# Side-chain replacements in a minibinder against a small terminase subunit

The target was the small terminase subunit from Gammaproteobacteria.

Target sequence: MQGLRPGKKTLVERTAHEQILHRLRLAQARLKGIQSKAAKAVAKKELLPEFEGWIEGTLDSDNGRPDEVITTLMVWAVDCGDLPLALRIGEYVVRHNLSLPDNFGRDAADGTHGRNL

Starting binder sequence: ESENENNYKIAIALMEKIIERLEEEGEENPEKVEKVKKYFEELKKGKTSPEVAFKEAEYVFND

Predicted starting complex, target first:
């Protein structure tokens, strides 16, 4: 018997970011099912600890690679009221000029109608 | 190409959302809101960098 899971090992080694992104997508799908902005904020607060290892590892490495996960988590931190976390991530994102998820700046400009998003 | 302009736009947008969140929490922290707004105004005027503004704002919450 070779190893436990040669294919799984290879997948994990080259797709760690892909796996955390998949976890993010599952979380986003759950959030879509929540209508209340306040209930979404509570759910985001409950979801953020699942990504704590990614957040700490990303900020500690400070390598500035493109990362949709870290930028989305920055937005969630704002939405759930964890402003110290939002600012810590935001400093990293701005310092490295990372791409933001979708239209972060445009959402702020369209505040009269897009508030539920 | 316009990396510095994009960074400033990102930083401004984020600080605007943070100020909105602070004001939604109420006036119980008017001192914190005023300090964050001060750093936001300095950033908009180009008197500080996004990195400095975010670090200073973070200290407001950790104080």
């Amino acid at each position: 018997m070779q190893g436990l899971r040669p294919g799984k090992k290879t997948l994990v080694e080259r797709t760690a970011h892909e796996q955390i992104l998949h976890r993010l997508r599952l979380a986003q799908a759950r959030l879509k099912g929540i209508q209340s902005k306040a209930a979404k904020a509570v759910a985001k607060k409950e979801l953020l600890p699942e990504f704590e290892g990614w957040i700490e590892g990303t900020l500690d490495s400070d390598n500035g690679r493109p990362d949709e996960v870290i930028t989305t988590l920055m937005v969630w931190a704002v939405d759930c009221g964890d402003l110290p976390l939002a600012l810590r991530i935001g400093e990293y994102v701005v310092r490295h000029n990372l791409s933001l998820p979708d239209n972060f700046g445009r959402d702020a400009a369209d505040g009269t109608h897009g508030r539920n998003l | 190409e316009s990396e510095n302009e994009n960074n400033y736009k990102i930083a401004i947008a984020l600080m605007e959302k943070i100020i909105e969140r602070l004001e939604e929490e109420g006036e119980e922290n008017p001192e914190k809101v005023e300090k964050v707004k001060k750093y936001f105004e300095e950033l908009k005027k180009g008197k500080t960098s996004p990195e400095v503004a975010f670090k200073e704002a973070e200290y407001v919450f950790n104080d």

All structures and binding effects described here were computed rather than measured.

## F61K

Binder F61, in helix 3, rested against target L83, P84 and L87. With lysine there, the variant was predicted to fall far short of the reference (the best design so far, here the starting binder). No reliable complex emerged, probably because a charged group suited this hydrophobic patch poorly.

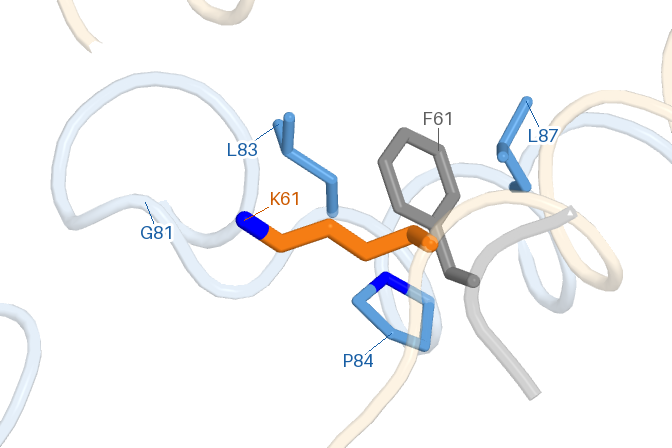
F61K overlaid on the reference pose near target L83, P84 and L87, with the old side chain gray, the new one orange and target residues blue. The close-ups each come from a single predicted structure, whose polar contacts are dashed; some don't hold up in repeat predictions, and the text doesn't count them.

## R21I

Binder R21, in helix 1, hydrogen-bonded to the backbone of target V78 and contacted G81 and L83. Isoleucine disfavored predicted binding. It touched only L83, and its inability to form the hydrogen bond was a likely cause.

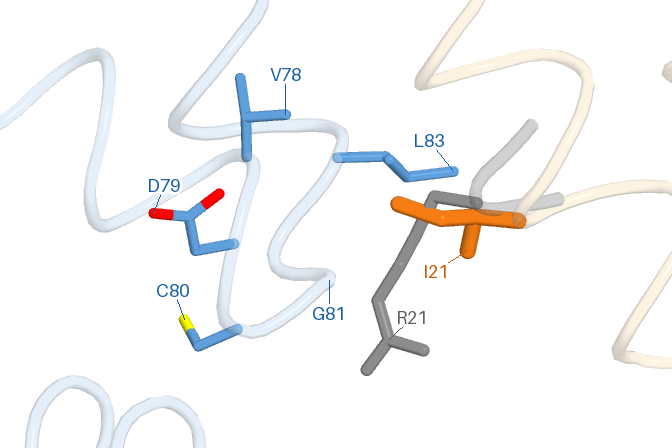
R21I beside target V78, G81 and L83.

## R21L

Leucine was next placed at the same position, where arginine had bonded to the target backbone. The result was poorer predicted binding. Leucine touched target V78 without a hydrogen bond, again suggesting that nonpolar contact could not substitute for it.

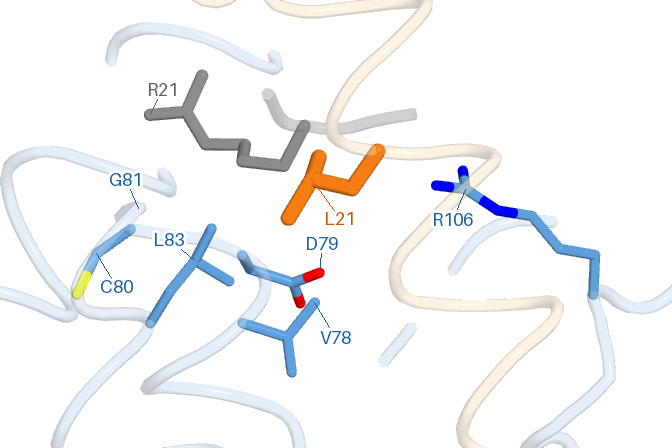
R21L beside target V78, G81 and L83.

## L22M

Binder L22, in helix 1, contacted target L83. The methionine variant was predicted to perform much like the reference, which was retained. Methionine preserved the contact, so either hydrophobic side chain appeared adequate.

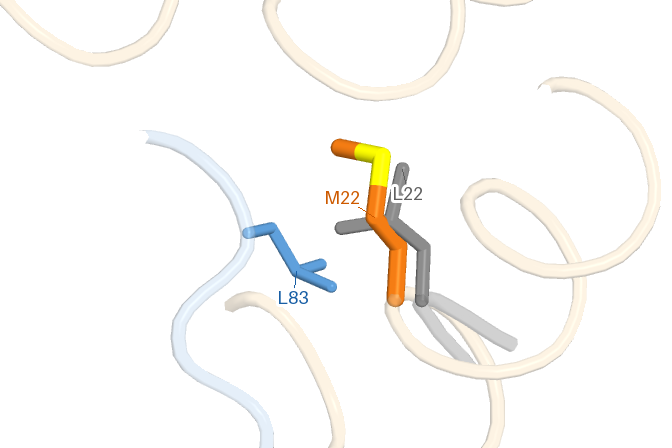
L22M beside target L83.

## E58F

Binder E58, in helix 3, lay against target L87 and near the like-charged E91. Phenylalanine strongly disfavored binding in the prediction. It yielded no dependable pose, so the cause was uncertain; the ring may have been too bulky.

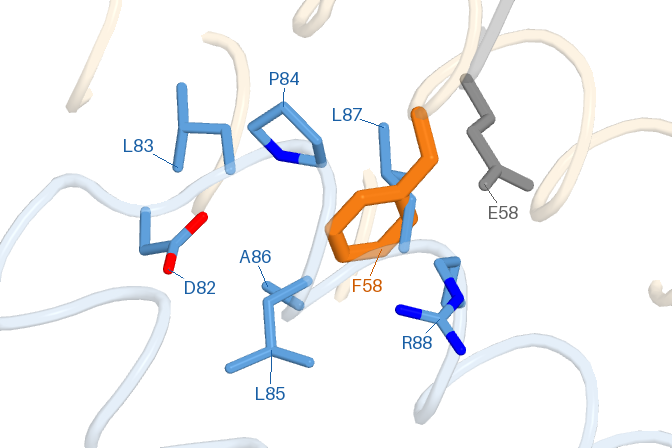
E58F overlaid on the reference pose near target P84, L87 and R88.

## E58Q and F61D

This variant replaced both binder E58, next to target L87 and E91, and binder F61, which covered L83, P84 and L87. Predicted binding was poorer. Q58 removed the charge clash and touched target L87 and R88, while D61 only grazed P84. Lost hydrophobic coverage was a plausible cause, although the two effects were not separated.

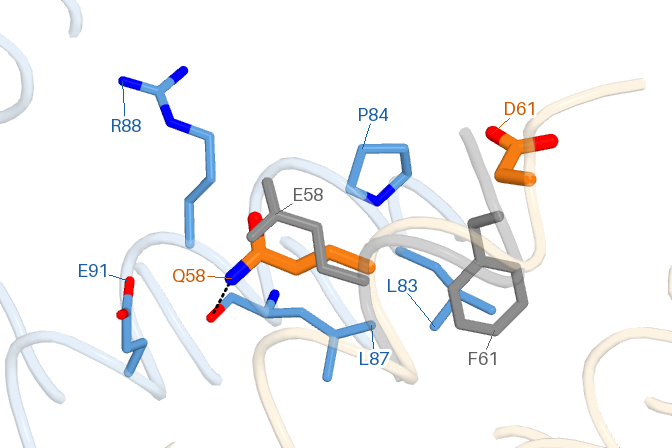
E58Q and F61D near target L83, P84, L87, R88 and E91.

## A13P

Binder A13, in helix 1, touched target F104. The proline variant roughly matched the reference in the prediction and was not adopted. Proline kept that contact, while binder N7 lost its hydrogen bond to target V94. The contacts did not explain the tolerance of a residue that usually strains helices.

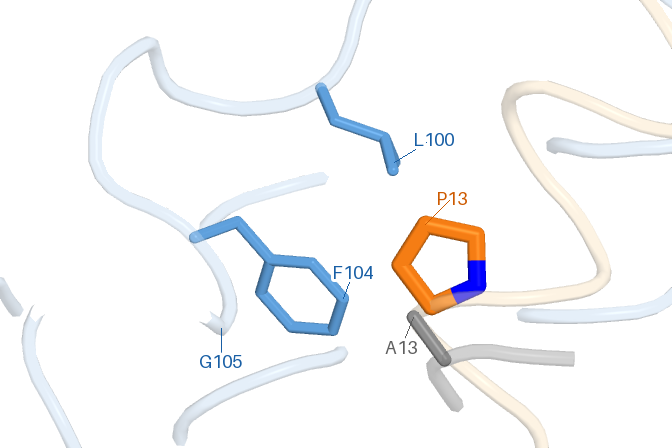
A13P beside target L100, F104 and G105.

## R21H

Histidine replaced binder R21, which bonded to the target V78 backbone and touched G81 and L83. The replacement favored predicted binding and entered the reference. Histidine kept all of these interactions, unlike isoleucine and leucine. Its compact ring may have supplied the hydrogen bond at less cost in flexibility than arginine.

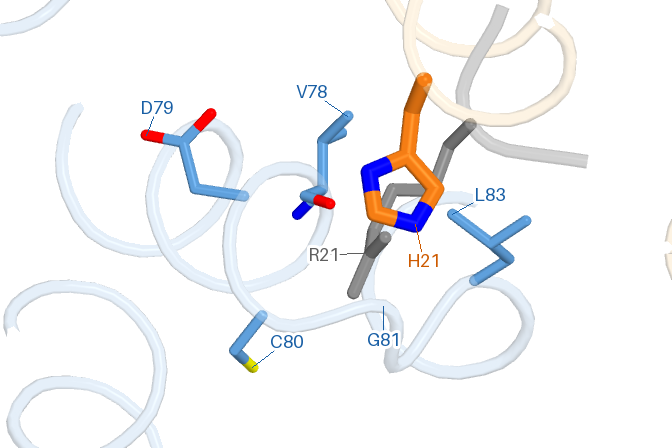
R21H beside target V78, G81 and L83.

## N6R

Binder N6, in helix 1, touched and hydrogen-bonded to target N97. With arginine, predicted binding was essentially unaffected, and the reference stood. R6 bonded to the backbones of target N97 and L98, but binder I10 lost contact with target V94, possibly offsetting any gain.

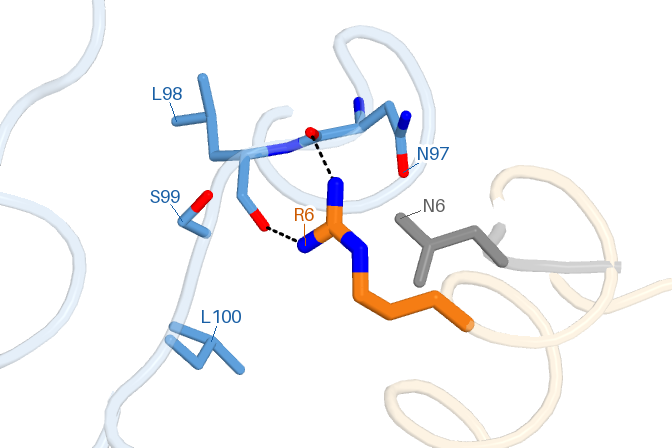
N6R beside target N97, L98, S99 and L100.

## A11F and A57E

Binder A11, in helix 1, only brushed target V94, and binder A57, in helix 3, contacted L87. The double variant was predicted to underperform the reference by a wide margin. No credible complex was obtained. Crowding by phenylalanine or a charge against target L87 could each have been responsible.

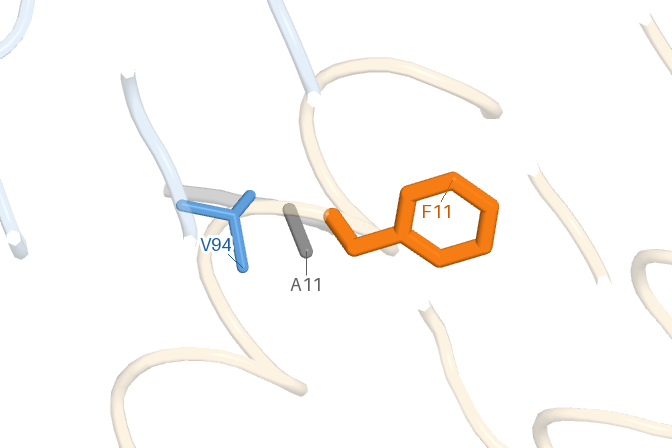
A11F beside target V94.

## N62F

Binder N62, in helix 3, made marginal contact with target P84. Phenylalanine disfavored modelled binding. The ring made fuller contact with P84, so the contacts did not account for the decline.

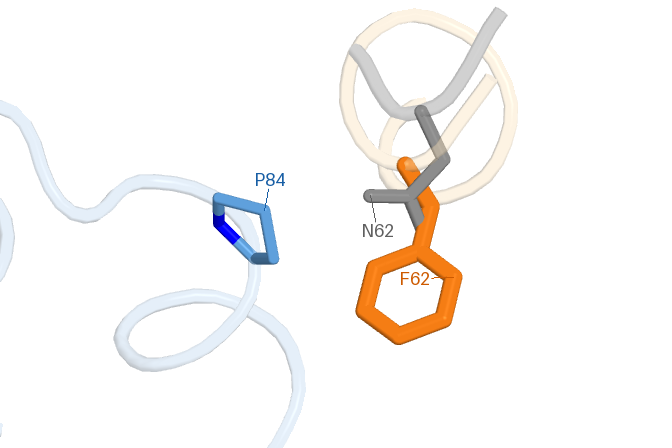
N62F beside target P84.

## F54L

Binder F54, in helix 3, lay across target L87, G90, E91 and V94. Leucine gave improved predicted binding and was carried forward. It retained the same partners, and binder E51 gained a salt bridge to target R95. The smaller side chain may have let the helices fit together more closely.

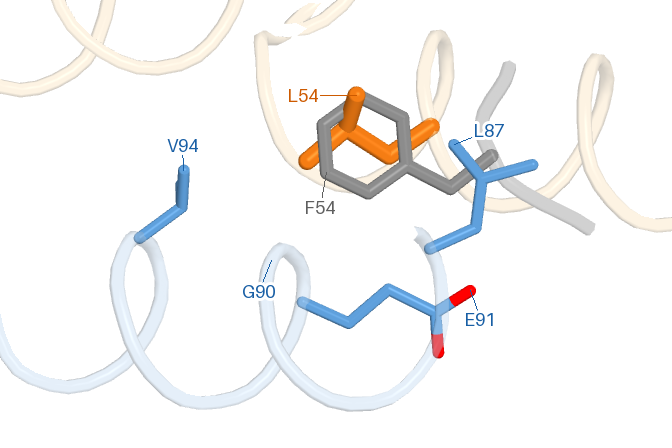
F54L against target L87, G90, E91 and V94.

## A13D

Aspartate replaced binder A13, adjacent to target F104. The variant was predicted to perform on a par with the reference and was set aside. The contact persisted. Together with the proline result, this suggested a permissive, perhaps partly exposed position.

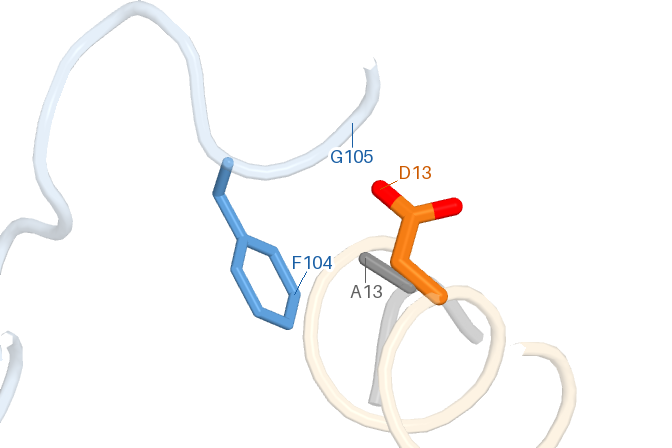
A13D beside target F104 and G105.

## P50Q and E58T

Binder P50, in helix 3, contacted target V94, while binder E58 sat by L87 and E91. The paired replacements strongly disfavored predicted binding. Q50 scarcely reached target V94, and T58 hydrogen-bonded to E91 but no longer touched L87. Binder L54 also lost contact with target G90. Looser packing along helix 3 probably outweighed the new bond, though neither replacement could be singled out.

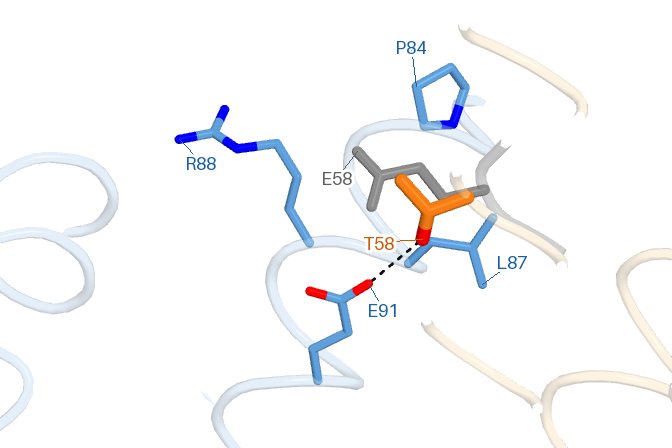
E58T near target L87, R88 and E91.

## F61K with H21 and L54 present

Lysine again replaced binder F61, the partner of target L83, P84 and L87, now in the updated reference. Predicted binding was far poorer. Once more no trustworthy pose was found, consistent with this patch needing a hydrophobic partner in either background.

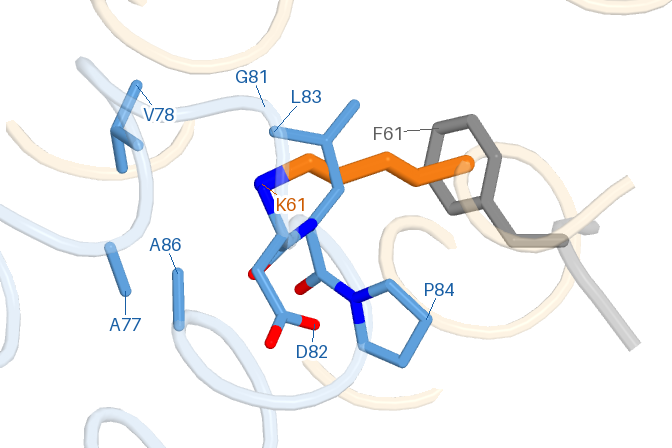
F61K overlaid on the reference pose near target G81, L83 and P84.

## K17R

Binder K17, in helix 1, contacted target V75 and F104. The arginine variant was predicted to be comparable to the reference, which was kept. R17 touched target V75 and V78 and formed a salt bridge with D79, but it left F104 and approached the positive K44. These changes may have cancelled out.

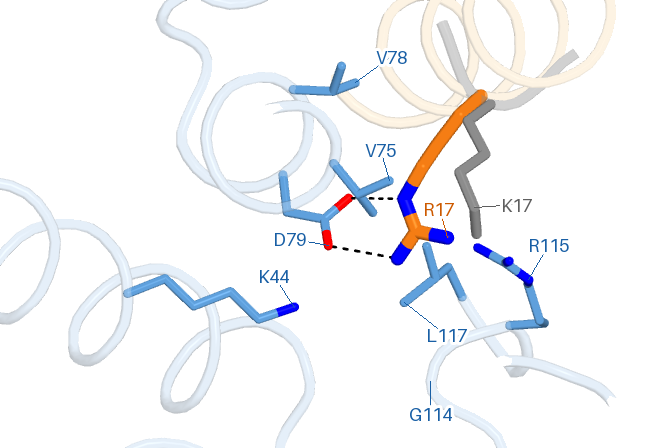
K17R near target K44, V75, V78 and D79.

## N6R and I18V

In helix 1, binder N6 hydrogen-bonded to target N97, and binder I18 contacted V78, L83 and L87. Together the replacements strongly favored predicted binding, and both joined the reference. R6 bonded to the target N97 backbone, and V18 kept L83 and L87. Binder N7 gained a hydrogen bond to target N97, while binder L14 exchanged target M74 for A86 and F104.

The shorter valine may have allowed helix 1 to settle differently. N6R alone had been neutral in an earlier reference, but I18V was never tested alone, so the gain could have required both.

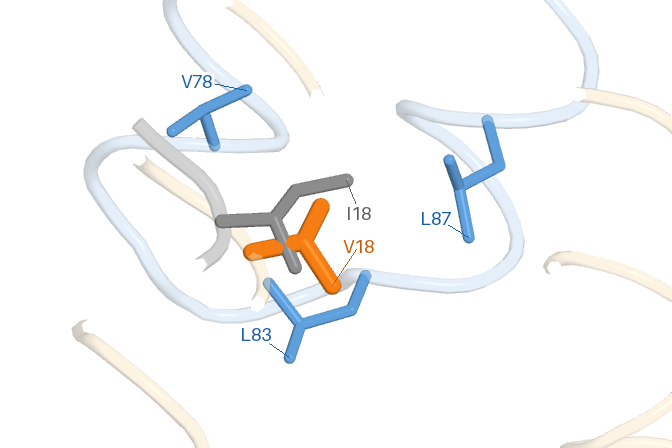
I18V beside target V78, L83 and L87.

## A57S

Serine replaced binder A57, next to target L87. Predicted binding was largely unchanged, and the replacement was not kept. The contact remained, probably because serine is nearly as small as alanine.

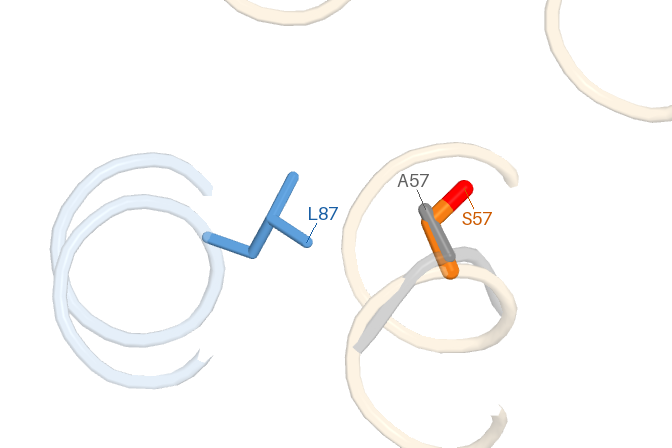
A57S beside target L87.

## Final design

The best design carried N6R, I18V, R21H and F54L. It was predicted to bind far better than the starting binder, with a confidently modelled interface.

Final binder sequence: ESENERNYKIAIALMEKVIEHLEEEGEENPEKVEKVKKYFEELKKGKTSPEVALKEAEYVFND

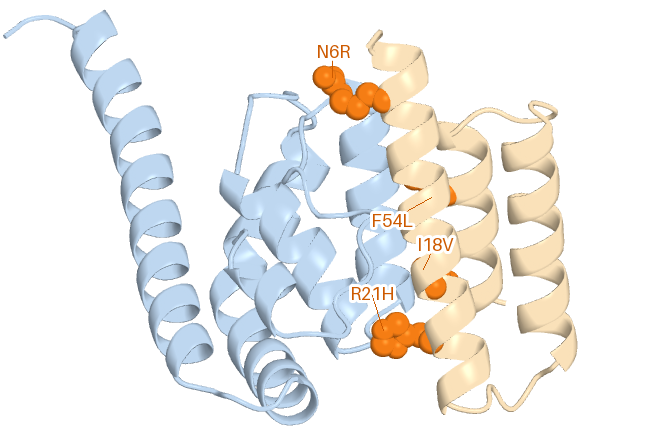
The final complex, with the target pale blue, the binder pale orange and the side chains that differ from the start as orange spheres.

## What the predictions favored

The interface rested on binder helices 1 and 3 covering a hydrophobic surface formed by target L83, P84, L87, V94 and F104. The predictions favored aromatic F61 over charged alternatives, and leucine over phenylalanine at binder position 54. Binder I10, L14, V18 and P50 added nonpolar coverage, with leucine or methionine at 22 and a small residue at 57.

Hydrogen bonds anchored both ends of this surface. At binder position 21, a donor to the target V78 backbone was preferred, with histidine the best tested. At the other end, binder E3, R6 and N7 engaged target N97, and N7 also bonded to the V94 backbone. R6 was favorable when paired with V18. Binder position 13 tolerated varied side chains, and 17 accepted lysine or arginine.

The predictions argued against charge at binder position 61, aliphatic residues at 21 and phenylalanine at 58 or 62, as well as the pairs A11F with A57E and P50Q with E58T. No variant that replaced binder E58 improved predicted binding, despite its initial proximity to target E91.